How can one small protein cover greasy patches that lie right beside charged side chains? That is the problem at this largely helical site on a DUF7083 domain-containing protein from Plectus sambesii, where leucines, isoleucines and aromatic rings sit among arginines and aspartates.

Target sequence: MEQLVELLKKQLEASEKRADERAAAEAKREVKRAAEETKREEKRAAAELKRQAADLQREEDRKAEDAALRAEYATTTQALLARIEALSTHRLDKGATTPLSTASAQERIIHSLSQRIAEFRYDPDNDVTFENWFKRFEGTLQVDGRSLDEKSRVRLIISKLDTAGFTRYANHVLPQSPGDIGFNDTVTLLTEL

Starting minibinder, 63 residues in three helices: SRLELIREMNEVIDEFLDVGNYTDDELFDASMYLKRNPYMSEEELRKVIRGLRRQLRRARRSQ

Nothing here is measured in a lab: the structures are computed, and each effect is judged from the predicted interface. Each mutant is made from, and compared with, the working design, meaning the best so far. Edits always name binder residues.

## Mutant 1

Q: Binder D25 forms salt bridges with target K151 and R155 but lies near the like-charged D180. Binder L27 rests on target I84 and L87. What does D25Y+L27V do?

A: It underperforms in silico. No reliable bound arrangement emerges, so contacts cannot explain the loss.

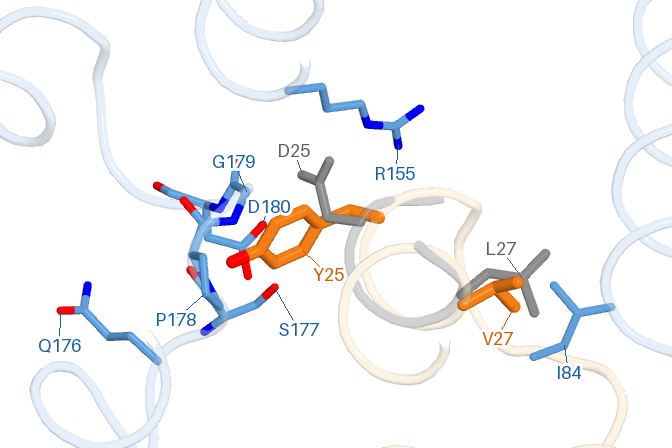
D25Y+L27V laid onto the earlier design's pose near target I84, R155 and D180, with old side chains gray, new ones orange and target residues blue. Dashes in these pictures mark polar contacts in a single prediction; the discussion ignores those that don't recur across predictions.

## Mutant 2

Q: Binder L17 touches target R83 and I84, binder L27 meets target I84 and L87, and binder Y33 meets target F166 and A170. How does L17F+L27M+Y33I fare?

A: Predicted affinity holds about level, and the working design stays. The binder shifts, its F17 reaching target L87 and its M27 adding target S88 and R91, while its I33 has no steady partner. Gains and losses may cancel.

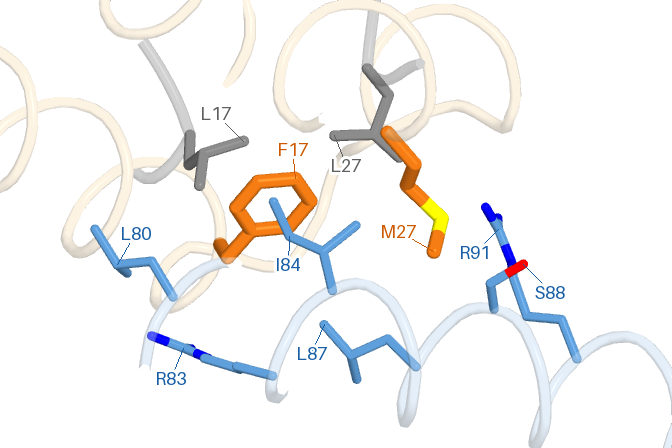
L17F+L27M beside target R83, I84, L87, S88 and R91.

## Mutant 3

Q: In binder helix 2, L34 nestles against target T77, L80 and L81. In helix 3, E44 touches target T167. What about L34F+E44N?

A: Predicted affinity falls, and the binder cannot be placed with confidence. Phenylalanine might crowd the leucine's spot, but either edit could be responsible.

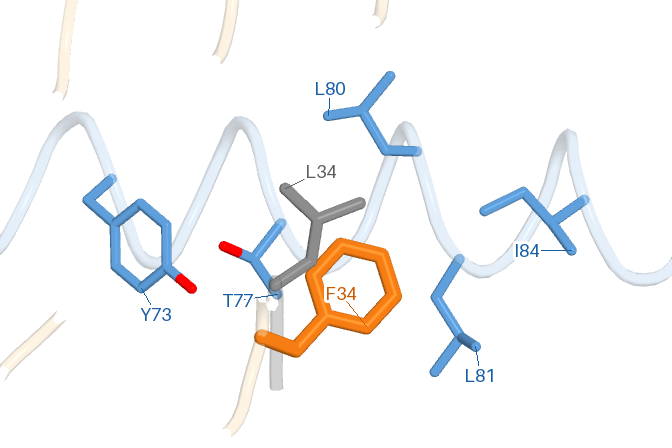
L34F among target T77, L80 and L81.

## Mutant 4

Q: Binder I13 and L34 both touch target L80, while binder K47 leans on target N171. What follows from I13T+L34N+K47G?

A: This mutant is predicted to diminish binding sharply. Making two greasy side chains polar may be costly, though there is no dependable pose to check.

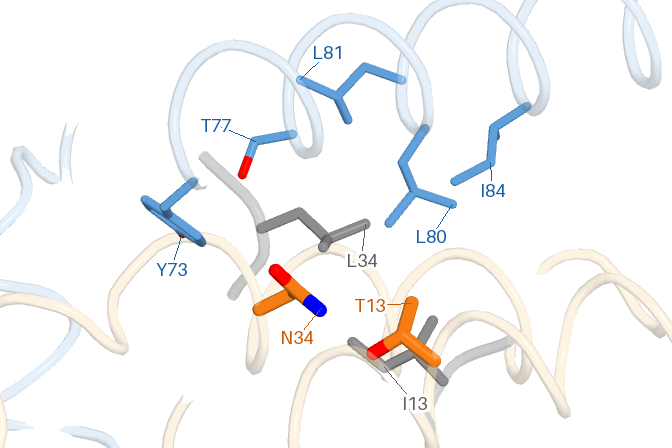
I13T+L34N near target T77, L80, L81 and I84.

## Mutant 5

Q: Binder D25 sits among target K151, R155 and D180. Binder R36 hydrogen-bonds to the backbone of target L161 and touches T163 and F166, while binder E44 meets target T167. How does D25N+R36H+E44M compare?

A: Predicted affinity rises greatly, making this the working design. Binder N25 hydrogen-bonds to target R155, D180 and the G179 backbone. Binder H36 hydrogen-bonds to target T163, and binder M44 spreads across target T167, A170 and N171. Relieved charge repulsion and broader packing probably contribute, but no edit is tested alone.

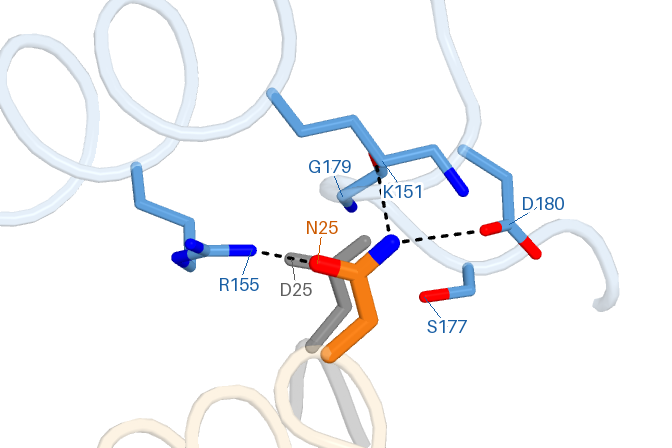
D25N with target K151, R155, G179 and D180.

## Mutant 6

Q: Binder N10, in helix 1, hydrogen-bonds to target T77, as binder D29 does to target S177. What does N10Q+D29N bring?

A: It outperforms the working design in silico and replaces it. Binder Q10 keeps its bond and adds one to the backbone of target Y73, while binder N29 switches to the backbone of target G179. Longer reach, less negative charge near target D180, or both may explain the gain.

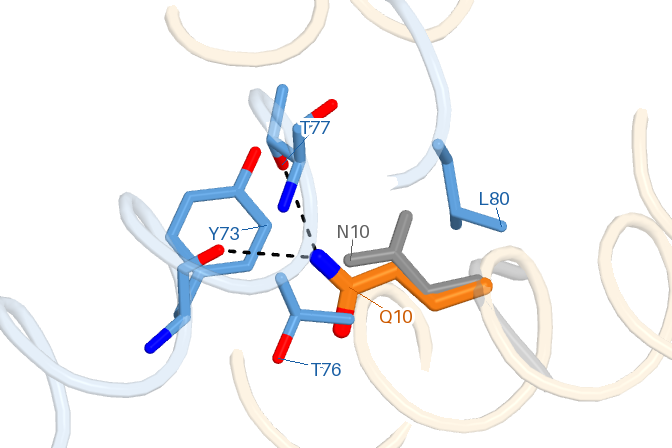
N10Q beside target Y73, T76, T77 and L80.

## Mutant 7

Q: Binder Q10 now bonds to target Y73 and T77, and binder H36 to target T163. What happens with Q10Y+H36Q?

A: Predicted affinity decreases. Binder Y10 retains both hydrogen bonds, whereas binder Q36 trades target T163 for T167, and a few packing contacts vanish elsewhere. Either that trade or the bulkier tyrosine may unsettle the fit.

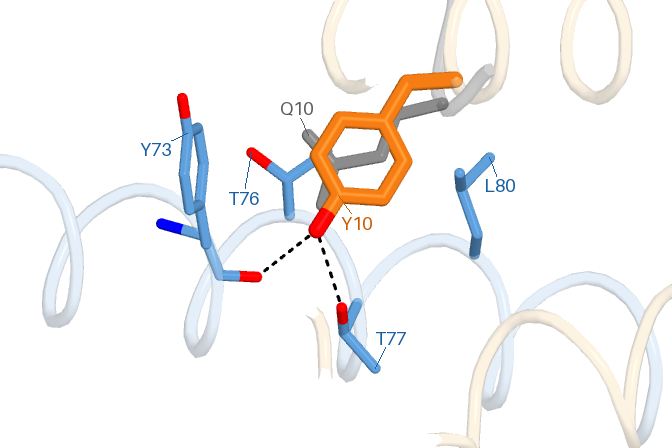
Q10Y against target Y73, T76, T77 and L80.

## Mutant 8

Q: Binder Q10 spans target Y73 and T77, binder L27 touches target I84, and binder L34 covers target L80 and L81. How about Q10Y+L27I+L34K?

A: The combination is expected to hurt binding badly, and its pose is uncertain. A charge against two leucines is a plausible cause. All three mutants replacing binder L34 lose ground, though each carries other edits.

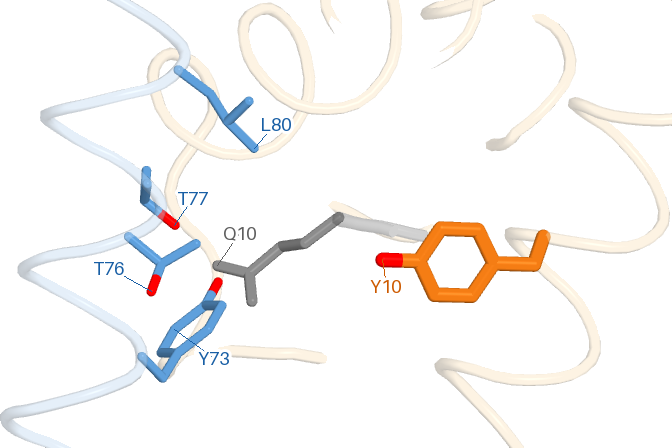
Q10Y laid onto the earlier design's pose near target Y73, T76, T77 and L80.

## Mutant 9

Q: Binder Y39 touches target T163, and binder M44 lies across target T167, A170, N171 and L174. What does Y39A+M44F change?

A: Predicted binding hardly moves, so neither edit is kept. Binder F44 covers the same residues as methionine, while A39 only grazes the target. Either large nonpolar side chain seems to suit position 44.

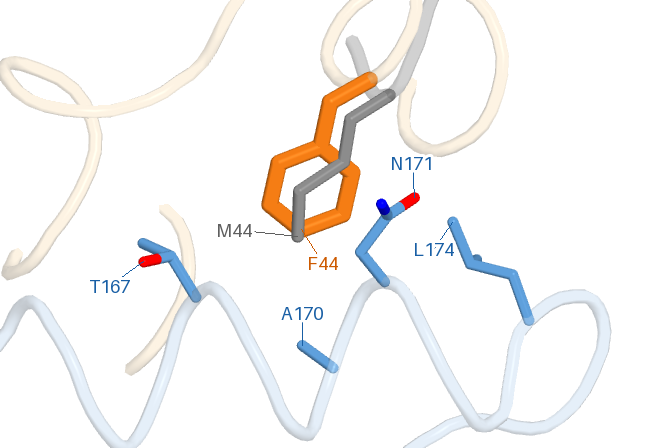
M44F over target T167, A170, N171 and L174.

## Mutant 10

Q: In binder helix 3, K47 now touches target L174, and G51 has no steady partner. What comes of K47R+G51V?

A: The pair is predicted to boost binding and joins the working design. Binder R47 hydrogen-bonds to target N171 and the L174 backbone, and binder V51 meets target P175. Together they probably grip this target loop better, and replacing glycine may also steady the helix.

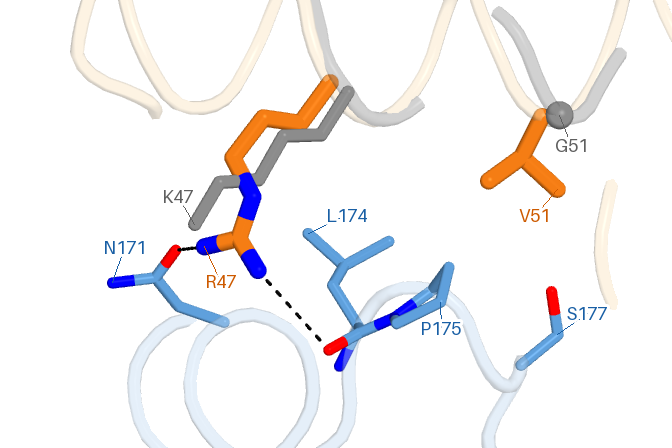
K47R+G51V beside target N171, L174 and P175.

## Mutant 11

Q: In binder helix 1, R7 lies against target Y73, while M9 makes no lasting target contact. How does R7G+M9A do?

A: It roughly ties in silico and is set aside. Binder G7 scarcely reaches target Y73, and binder A9 remains unengaged. Binder Q10 now presses on that tyrosine, perhaps compensating.

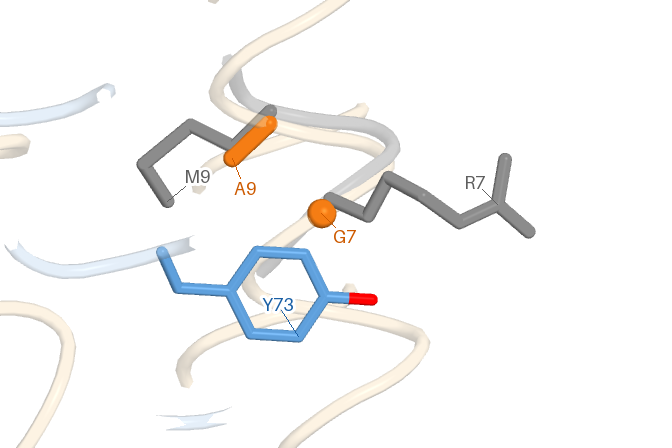
R7G+M9A with target Y73.

## Mutant 12

Q: Binder M9 has no regular partner, binder S31 touches target I84, and binder Y39 now covers target T163, A164 and T167. What is the effect of M9A+S31A+Y39A?

A: Predicted affinity is essentially unchanged, and the working design stands. Binder A31 keeps target I84, while binder A39 loses most of the ring's packing, suggesting those contacts add little.

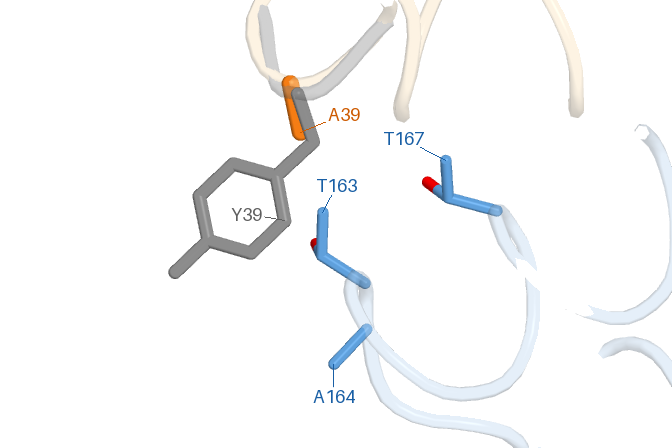
Y39A near target T163, A164 and T167.

## Mutant 13

Q: Binder I13 brushes target I84, binder M32 sits against target I158, S159 and F166, and binder V48 touches target L174. Where does I13L+M32K+V48M land?

A: Predicted affinity falls steeply. Binder L13 and M48 keep the old contacts, but K32 retains only target F166. Putting a charge on this greasy patch is the likeliest cause, though that edit is not isolated.

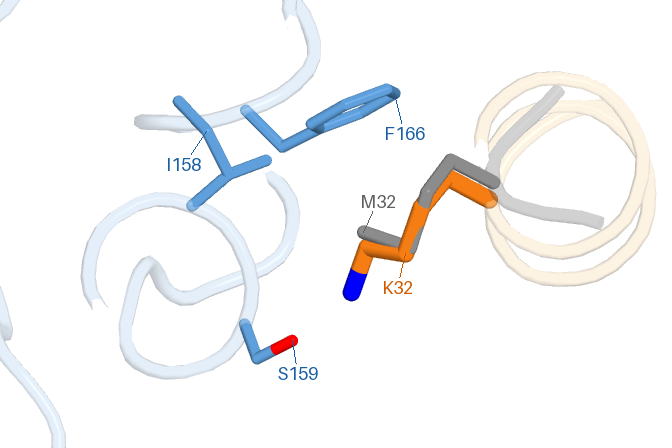
M32K beside target I158, S159 and F166.

## Mutant 14

Q: With binder M9 making no steady target contact and binder S31 against target I84, what does M9A+S31A do?

A: It makes no clear difference in silico and is not adopted. Binder A31 still meets target I84, so the hydroxyl appears dispensable. Mutant 12 differs only by Y39A and fares similarly, suggesting that ring is dispensable too.

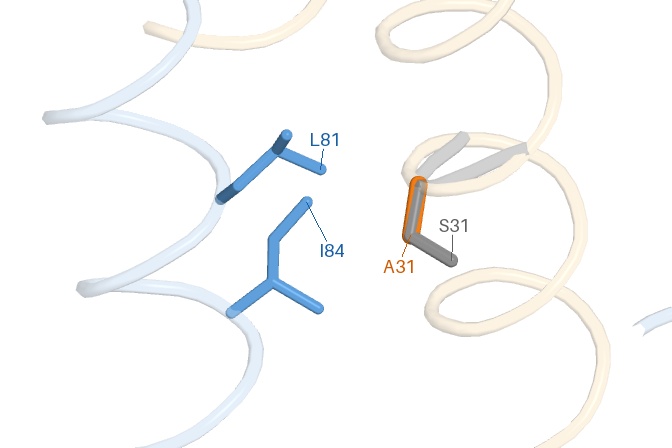
S31A next to target L81 and I84.

## Mutant 15

Q: Binder F28 rests on target R155, I158 and G179, and binder R54 just reaches target P175. What results from F28Y+R54N?

A: Predicted binding stays about the same, and neither edit carries forward. Binder Y28 loses target I158 and binder N54 has no steady partner, but a salt bridge gained between binder D24 and target R155 may offset this.

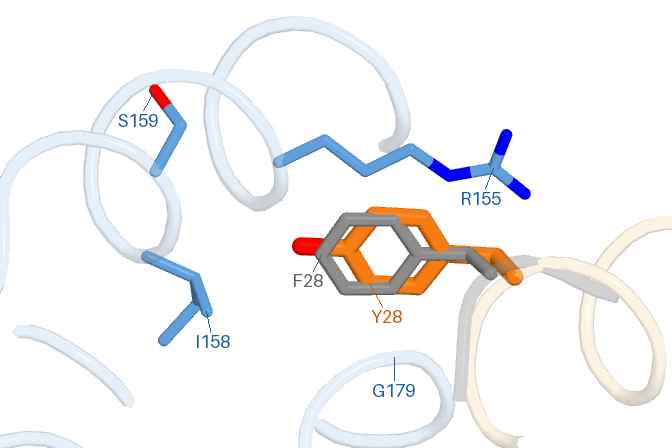
F28Y among target R155, I158, S159 and G179.

## What the predictions favor

The best design carries N10Q+D25N+D29N+R36H+E44M+K47R+G51V and far outperforms the start in silico.

Final sequence: SRLELIREMQEVIDEFLDVGNYTDNELFNASMYLKHNPYMSEEMLRRVIRVLRRQLRRARRSQ

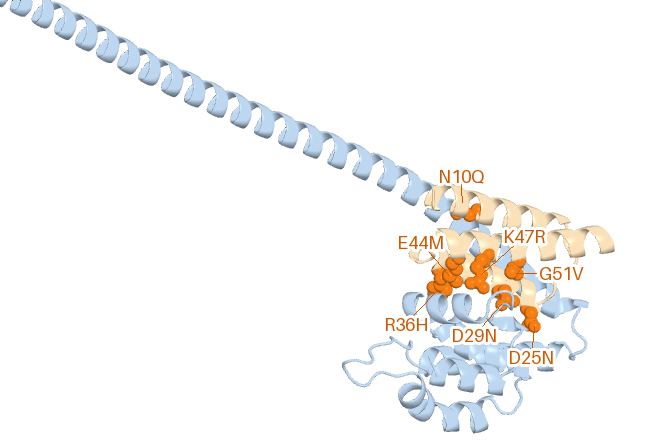
The final complex, with the target pale blue, the binder pale orange and side chains that differ from the start as orange spheres.

The predictions favor a nonpolar center on binder helix 2: leucine at 34 against target L80 and L81, methionine at 32 against target I158 and F166, and an aromatic ring at 28. Nearby, they favor neutral hydrogen-bonding groups, with asparagines at 25 and 29 facing target G179 and D180, and histidine at 36 facing target T163.

On binder helix 1, glutamine at 10 reaches target Y73 and T77, while the unedited binder D14 and D18 pair with target R83. On binder helix 3, the favored set is a large nonpolar residue at 44, arginine at 47 and valine at 51, lying along target T167 to P175. Binder positions 7, 9, 31 and 39 appear to tolerate small side chains.

Because the edits come in groups, these preferences remain inferences. The predictions argue most against lysine at binder position 32, against polar, charged or bulkier replacements at 34, and against acidic side chains close to target D180.